# Designing an antibody Fv against the 10 kDa chaperonin

The target is the 10 kDa chaperonin: MNIEPIGERVLITPIIQQSKTAGGIYIPSSAKEERNEGIVAAIGTGNNNTALPINIGDHIIYADCKIEEFTYSNQNYIMLNFKDVIAKITKKT

The starting Fv, with its heavy chain (HC) and light chain (LC) each numbered sequentially: VH: EVKLLESGPGLVAPSESLSITCTISGFSLTQNSVSWIRQPPGKGLEWLGVIWGDGDTNFNSLFKSRLSITRDNSKSQVFLEMDSLQTDDTAMYYCAKGASNGSILYWGQGTSVTVSS VL: EIVMTQSPKFMSTSIGDRVNITCKATQNVENYVTWYQQKPGQSPQALIFLADIRLTGVPARFTGSGSGTDFTLTINNVKSEDLADYFCLQTESEEYTFGSGTKLEIK

In silico complex, binder last:
């Protein structure tokens, strides 16, 4: 792991949705700005060795918050605090 | 951190049953899936089945009649049972954790099972 | 059952080359494809999941692409440590299926 979040920080790969309506109409980027979602790329150690309740690969929703964006090894990341993680989205058939 | 560790019998006689235990830590069995995968010597990977967080199971149709996957949530253990082993069931057996999107990103180290008289 | 047809089965290449490994699904699997590397004597390790998301710590020379039925793992600037078997896995359906594997050798 080249990026190891400290404390209760969570590193995510943002999900950038390029979508069309059911009729195939292209939705501009500004119409999608309210979706704060990402895939967990790395997890901080938590406080007092208490593990954070998410894992690498999890699909999460986060609050409108101040985020730190950067690119590393040609992949875009967002760093945020776990307190701003709202929910985990799960896939089940 | 997420860990999975397989423990099995090593050697099994033909026509006997196999039992393998996967002991996990760092995640909840009731909110995550665990898959079983095997690899015969020098060959590719075969997905055997999965147990979901709600306890439902799905199996590879080629093995379904011989497989059972169960768990004990209080012990953080998942169990693979396979009946009527033959020599071609000789393989490395792995358990692995699925992420919330279904991707399998965490693997155990595997346990070797040899079926021989 | 969704069959993942992986090619090539075997590839011998030189350091510095670019390698493409493909998986084709018999049905639409969206982006639910993971690529694994398995070095000799080791268990598989994930490189790329959801078709194009590289795990941290995986060198940037590994990239994934594709969606639907056609998926590619690309290794740019191949290095000697890339000697391994490579597999894809689809996890869209209730019965997960691996590709048959690609053995990569370095000249």

All structures and changes in binding described here come from computation, and none has been measured.

## CDR-L2 and CDR-H3

The first design carries LC Thr56Ile in CDR-L2, and predicted affinity increases over the starting Fv. With threonine, the Fv cannot be placed reliably on the target. With isoleucine, the side chain rests against target Asn2, Ala41 and Tyr77. Isoleucine keeps threonine's branched shape but replaces its hydroxyl with hydrocarbon, which probably suits the alanine methyl group and tyrosine ring of this patch. This becomes the best design so far, and the mutation is carried forward.

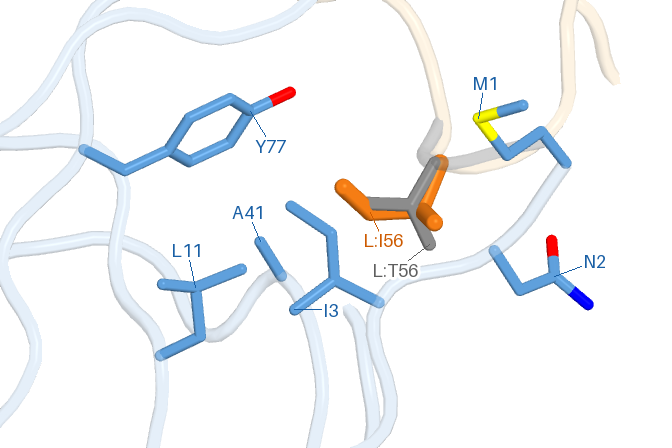
LC Thr56Ile near target Asn2, Ala41 and Tyr77, with the old side chain in gray, the new one in orange and target residues in blue. Dashes in these pictures mark polar contacts in a single prediction; the text follows the consensus of the predictions, so the two can differ.

With HC Ser100Gly in CDR-H3, predicted affinity falls sharply. The serine side chain hydrogen bonds to the backbone of target His59 and Ile89, while its main chain bonds to target Asp58 and the backbone of Lys91. It also fits against target Asp58, Lys88 and Thr90. The glycine variant has no dependable binding mode, probably because it lacks the anchoring hydroxyl and makes the loop more flexible. Serine stays.

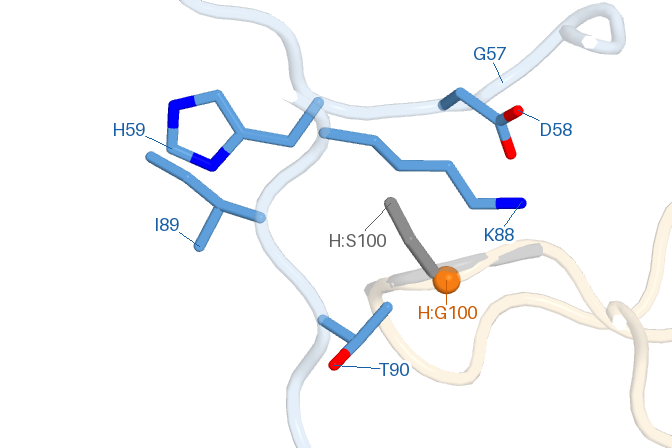
HC Ser100Gly among target Asp58, His59, Lys88, Ile89 and Thr90.

LC Leu55Ile in CDR-L2 leaves predicted affinity essentially unchanged. Leucine only grazes target Ile56, and isoleucine makes no lasting contact. An exchange between similar hydrophobic residues seems to matter little at such a marginal position, and the mutation is not kept.

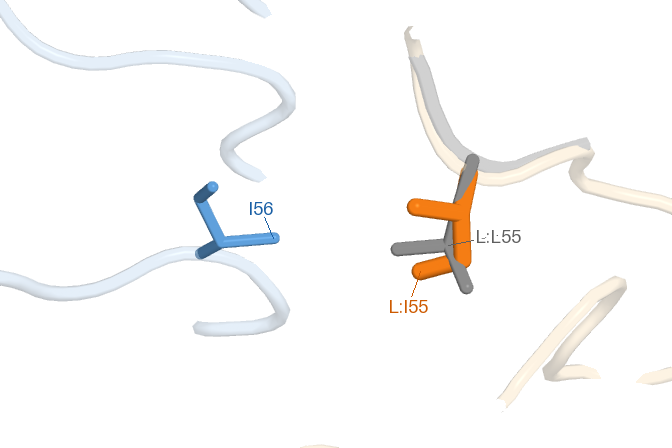
LC Leu55Ile beside target Ile56.

HC Ser100Tyr in CDR-H3 is computed to be unfavorable. Serine's hydrogen bonds to the backbone of target His59 and Ile89 give way to a complex whose arrangement is uncertain. Tyrosine also has a hydroxyl, but holds it at the far end of a bulky ring. Together with the glycine result, this suggests that the site needs a hydrogen-bonding group on a very short side chain. The best design so far keeps serine.

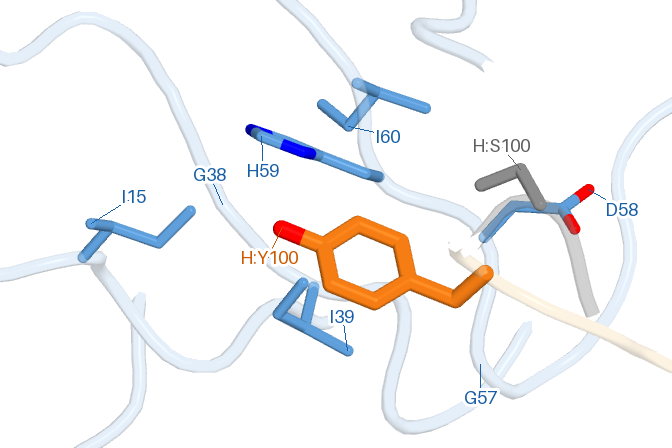
HC Ser100Tyr laid onto the earlier design's pose, near target Ile39, Gly57, Asp58 and His59.

The modelled interaction gets weaker with LC Ile53Val in CDR-L2. Isoleucine lies against target Ile39, a hydrophobic strand residue, whereas the valine variant cannot be positioned with confidence. Valine is only one carbon smaller, so the extra reach may be needed to close this contact, although the uncertain structure cannot confirm it. Isoleucine is retained.

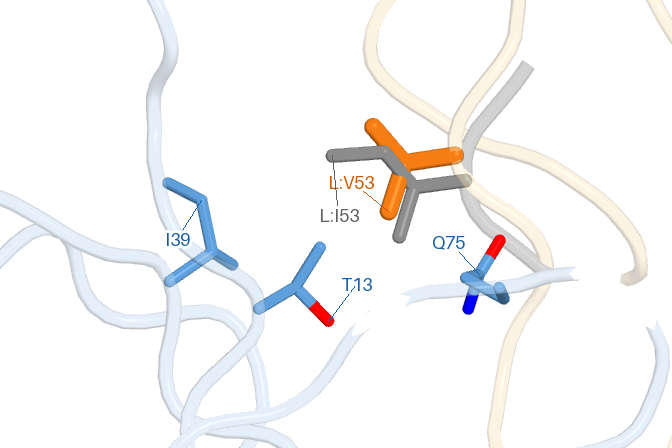
LC Ile53Val with target Thr13, Ile39 and Gln75.

## CDR-H1 and the light-chain loops

The next design introduces HC Gly26Arg in CDR-H1, and predicted affinity decreases. Glycine brushes target Asn55, while arginine finds no stable partner. Nearby, HC Asn32 gains a hydrogen bond to target Asn55, but HC Val2 loses its contact with that residue. The long, charged side chain may rearrange this edge of the interface without contributing anything itself. The mutation is dropped.

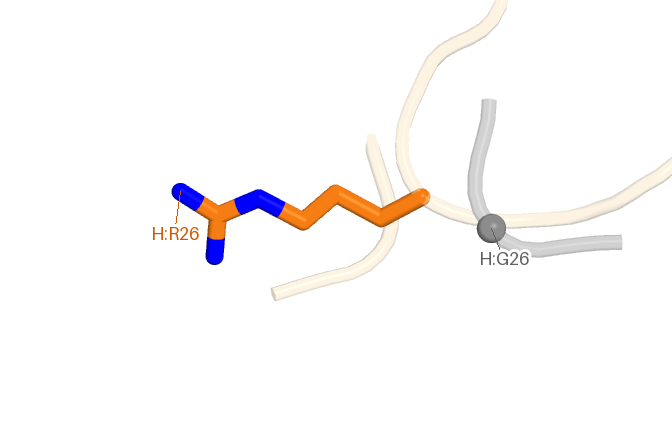
HC Gly26Arg, with no target residue near enough to be drawn.

LC Arg54Gln in CDR-L2 makes the modelled interaction much weaker. Arginine hydrogen bonds to the backbone of target Ser73, and its own backbone bonds to target Gln75. With glutamine, no well-defined complex emerges. Glutamine can donate hydrogen bonds, but it is shorter and uncharged, and probably cannot engage the target backbone as the guanidinium group does. Arginine remains.

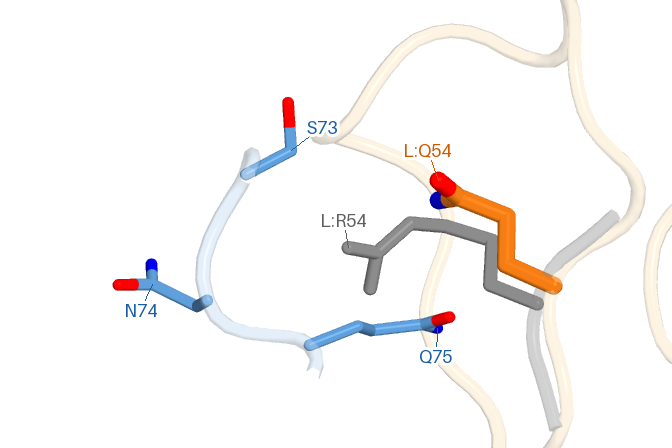
LC Arg54Gln next to target Ser73, Asn74 and Gln75.

With LC Glu94Ala in CDR-L3, predicted affinity rises sharply. Both residues make only glancing contact with target Thr93, and the new interactions appear around them. HC Asn58 gains a hydrogen bond to the backbone of target Thr93, and the backbone of LC Ser93 also bonds to that threonine. Because Thr93 ends the target chain as modelled, one plausible explanation is that removing glutamate's bulk and negative charge lets the C-terminus settle against the Fv. The best design so far now carries LC Thr56Ile and LC Glu94Ala.

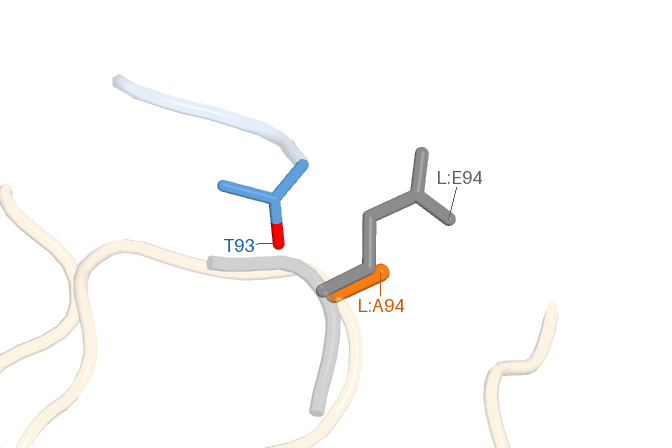
LC Glu94Ala beside target Thr93.

HC Phe27Lys in CDR-H1 is computed to be strongly unfavorable. Phenylalanine only skims target Asn55, yet the lysine variant has no reliable placement on the target. So faint a contact does not explain the loss. An aromatic residue here commonly supports the fold of CDR-H1, and a charged replacement may disturb it. Phenylalanine is kept.

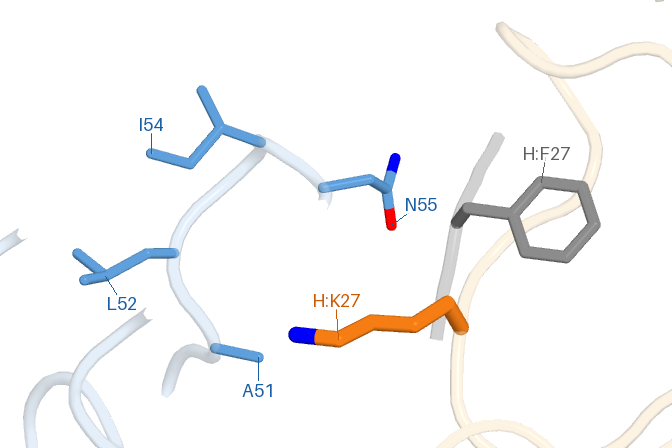
HC Phe27Lys near target Ala51, Leu52, Ile54 and Asn55.

Predicted affinity falls steeply with LC Ile56Phe in CDR-L2. In the best design so far, isoleucine nestles among target Asn2, Ile3, Ala41 and Tyr77. Phenylalanine loses Ala41, keeps the others and reaches target Leu11 and Tyr72, while LC Ala60 comes against target Ser73. Touching more of the target is therefore no guarantee of a better prediction. Comparing threonine, isoleucine and phenylalanine suggests that the patch prefers a hydrophobic side chain of moderate size, and that a rigid ring fits it poorly. Isoleucine stays.

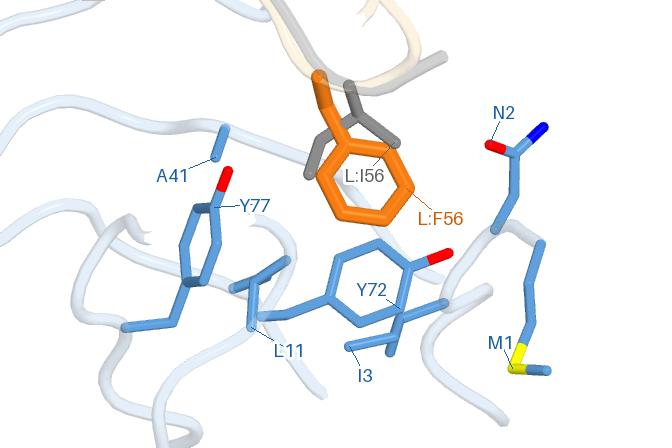
LC Ile56Phe among target Asn2, Ile3, Leu11, Ala41, Tyr72 and Tyr77.

## CDR-H3 and its light-chain neighbors

HC Lys97Ala, at the base of CDR-H3, weakens the modelled interaction. Lysine lies along target Asn55, whereas alanine has no persistent contact with the target. HC Asn32 picks up a hydrogen bond to target Asn55, but the bond from the HC Gln31 backbone to target Lys88 disappears. The long side chain may both cover the asparagine and help position neighboring CDR-H1. The mutation is not carried forward.

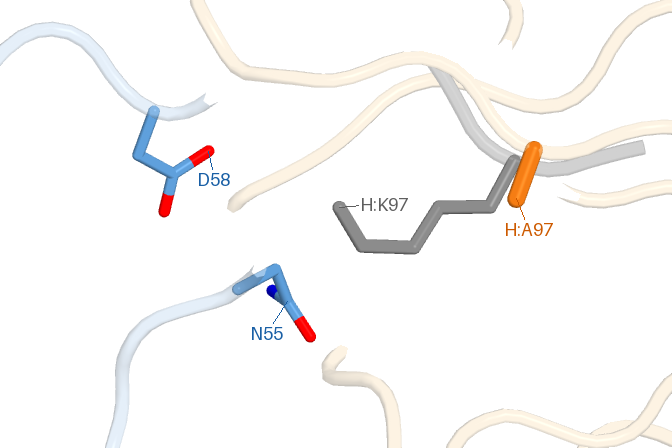
HC Lys97Ala with target Asn55 and Asp58.

In the design with LC Arg54Tyr in CDR-L2, predicted affinity decreases greatly. Tyrosine still leans on target Gln75, as arginine does, but the hydrogen bonds to that residue and to the backbone of target Ser73 are gone. A new bond from the LC Ala94 backbone to target Thr93 does not make up the difference. Since glutamine also fares badly here, arginine's combination of reach, charge and hydrogen-bond donors appears important. It is retained.

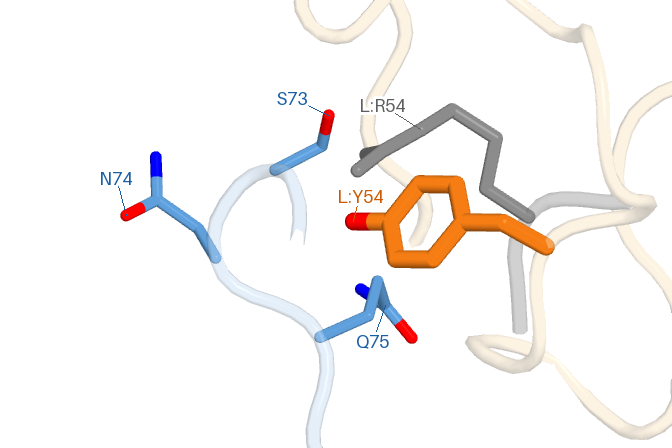
LC Arg54Tyr next to target Ser73, Asn74 and Gln75.

The modelled interaction gets far weaker with LC Tyr32Trp in CDR-L1. Either ring sits against target Lys91, so the local contact does not account for the result. Elsewhere, LC Ala60 gains contact with target Ser73, but hydrogen bonds are lost between the HC Gln31 backbone and target Lys88, and between HC Asn58 and the backbone of target Thr93. The larger indole may nudge the target's C-terminal stretch away from its heavy-chain partners. Tyrosine stays.

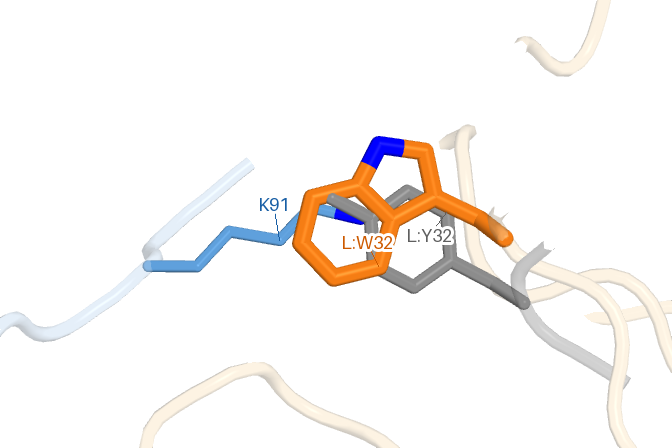
LC Tyr32Trp beside target Lys91.

HC Ser100Gly, now in the design that includes LC Glu94Ala, is computed to be highly unfavorable. Serine again links target Asp58 and His59 with Lys88, Ile89 and Lys91, and the glycine variant again lacks a trustworthy binding mode. The added hydrogen bonds around target Thr93 apparently cannot substitute for this central CDR-H3 anchor. The best design so far is unchanged.

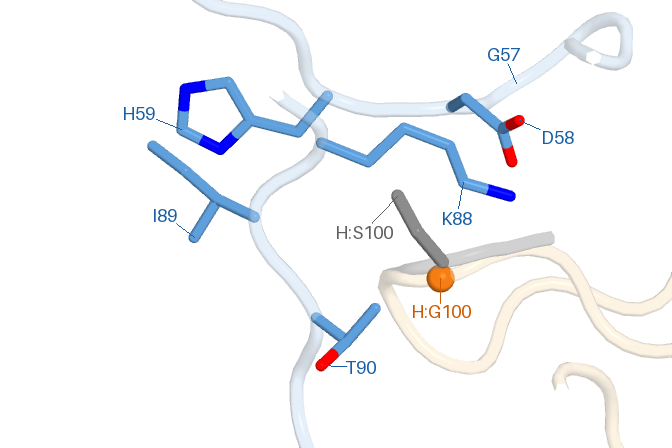
HC Ser100Gly with target Gly57 to His59 and Lys88 to Thr90.

## Around the target's C-terminal tail and Gly57

With LC Tyr96Lys in CDR-L3, predicted affinity falls. Tyrosine lightly touches target Thr93, while lysine makes a similarly faint contact with target Lys92. LC Ile53 gains contact with target Thr13, but the tail loses hydrogen bonds: those from HC Asn58 and LC Ser93 to target Thr93, and from LC Thr91 to target Lys91. A positive charge beside this lysine-rich tail may repel it, and losing the ring may also reshape the surface beneath it. The mutation is discarded.

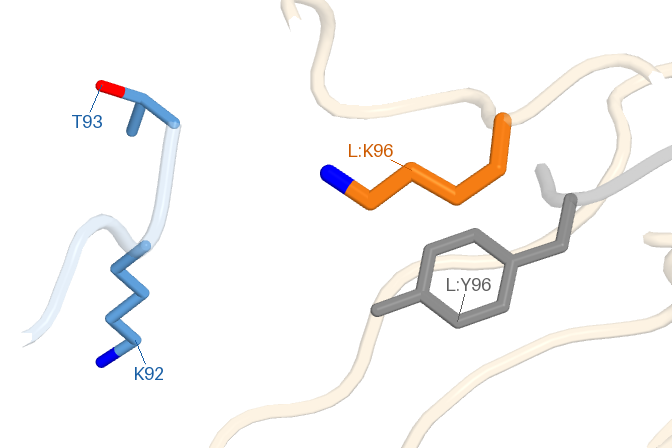
LC Tyr96Lys near target Lys92 and Thr93.

HC Asp56Ile in CDR-H2 lowers predicted affinity. Aspartate sits against target Lys92 and forms a salt bridge with it, whereas isoleucine holds no consistent contact. HC Trp52 also parts from target Lys92, and HC Asn58 and LC Ser93 lose their hydrogen bonds to target Thr93, although LC Ala60 gains contact with target Ser73. The charge pair probably holds the tail where its other partners can reach it. Aspartate is kept.

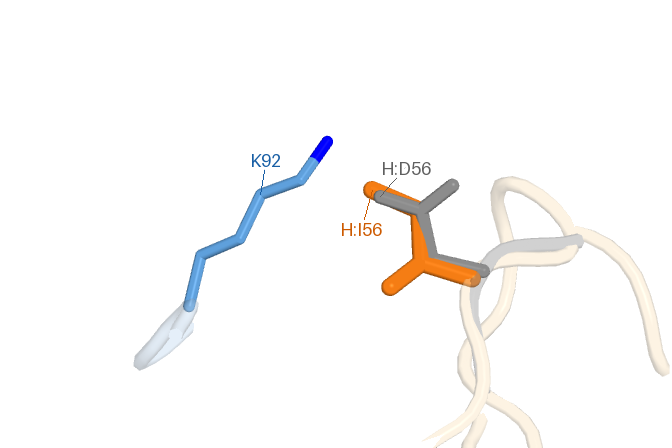
HC Asp56Ile beside target Lys92.

The modelled interaction gets weaker with HC Asp54Phe, also in CDR-H2. This aspartate forms its own salt bridge with target Lys92, and phenylalanine offers no stable contact in its place. The hydrogen bonds from HC Asn58 and LC Ser93 to target Thr93 vanish here too. Both aspartates seem to help secure the tail, since neither fully covers for a hydrophobic replacement of the other. The mutation is dropped.

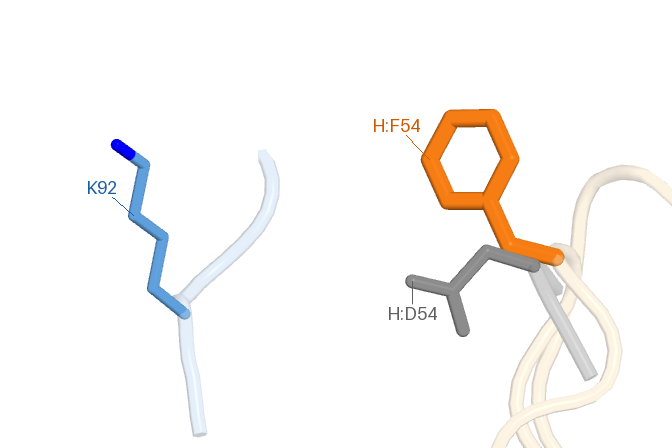
HC Asp54Phe beside target Lys92.

With HC Asn101Ser in CDR-H3, predicted affinity increases. Asparagine hydrogen bonds to the backbone of target Gly57. Serine preserves that interaction and adds a backbone-to-backbone bond with the same glycine, while neighboring HC Ser100 gains contact with target Thr90. The smaller side chain probably lets the loop approach more closely. That appears to outweigh the loss of the backbone hydrogen bonds from LC Thr91 to target Lys91 and from LC Ser93 to target Thr93. The mutation is kept.

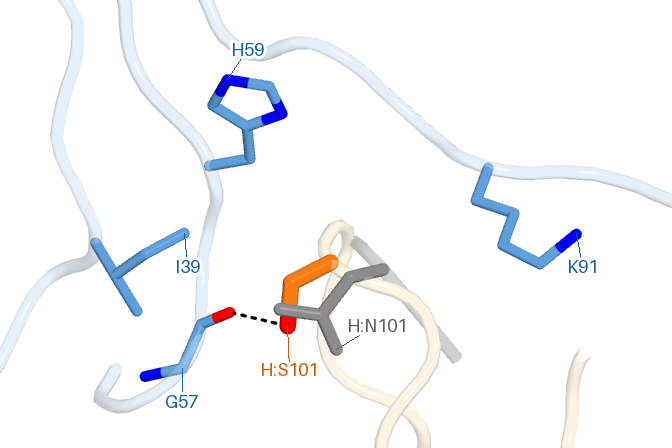
HC Asn101Ser with target Ile39, Gly57, His59 and Lys91.

## The whole interface

The best design overall combines LC Thr56Ile, LC Glu94Ala and HC Asn101Ser. Its predicted affinity is far higher than that of the starting Fv, and its interface is modelled with confidence.

Its sequence is: VH: EVKLLESGPGLVAPSESLSITCTISGFSLTQNSVSWIRQPPGKGLEWLGVIWGDGDTNFNSLFKSRLSITRDNSKSQVFLEMDSLQTDDTAMYYCAKGASSGSILYWGQGTSVTVSS VL: EIVMTQSPKFMSTSIGDRVNITCKATQNVENYVTWYQQKPGQSPQALIFLADIRLIGVPARFTGSGSGTDFTLTINNVKSEDLADYFCLQTESAEYTFGSGTKLEIK

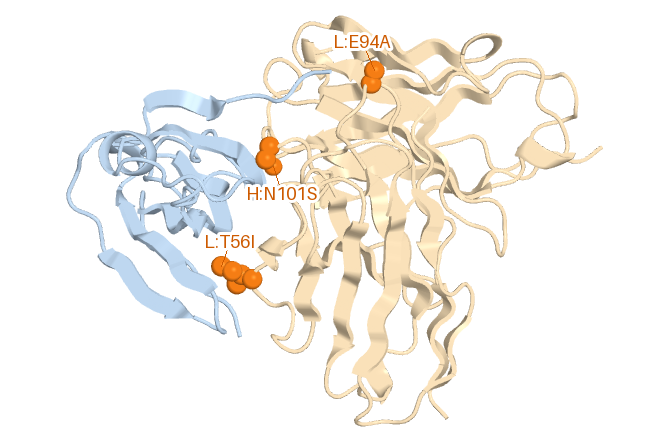
The whole final complex, with the target in pale blue, the binder in pale orange and the side chains that differ from the start as orange spheres.

At the center of the interface, the predictions favor small polar side chains that bond to the target's backbone. HC Ser100 bridges target His59 and Ile89, and HC Ser101 engages target Gly57. Beside them, HC Leu105 and Tyr106 cover target Ile56, and HC Val2 and Lys97 meet target Asn55.

Around CDR-L2, they favor well-fitted hydrophobic residues: LC Ile56 at the patch formed by target Asn2, Ile3, Ala41 and Tyr77, and LC Ile53 on target Ile39, alongside the unmutated LC Phe49 and Leu50. LC Arg54 supplies a long hydrogen-bond donor for the backbone of target Ser73.

At the target's tail, they favor acidic HC Asp54 and Asp56 around target Lys92, LC Tyr32 against target Lys91, and a small, neutral LC Ala94 next to target Thr93.

The predictions argue against glycine or a bulky ring at HC 100, larger aromatics at LC 32 and LC 56, and shorter side chains at LC 53 and HC 97. They also disfavor replacing LC Arg54, making the CDR-H2 aspartates hydrophobic, and placing basic residues at HC 26, HC 27 or LC 96, even though the original residues at these last positions hardly meet the target.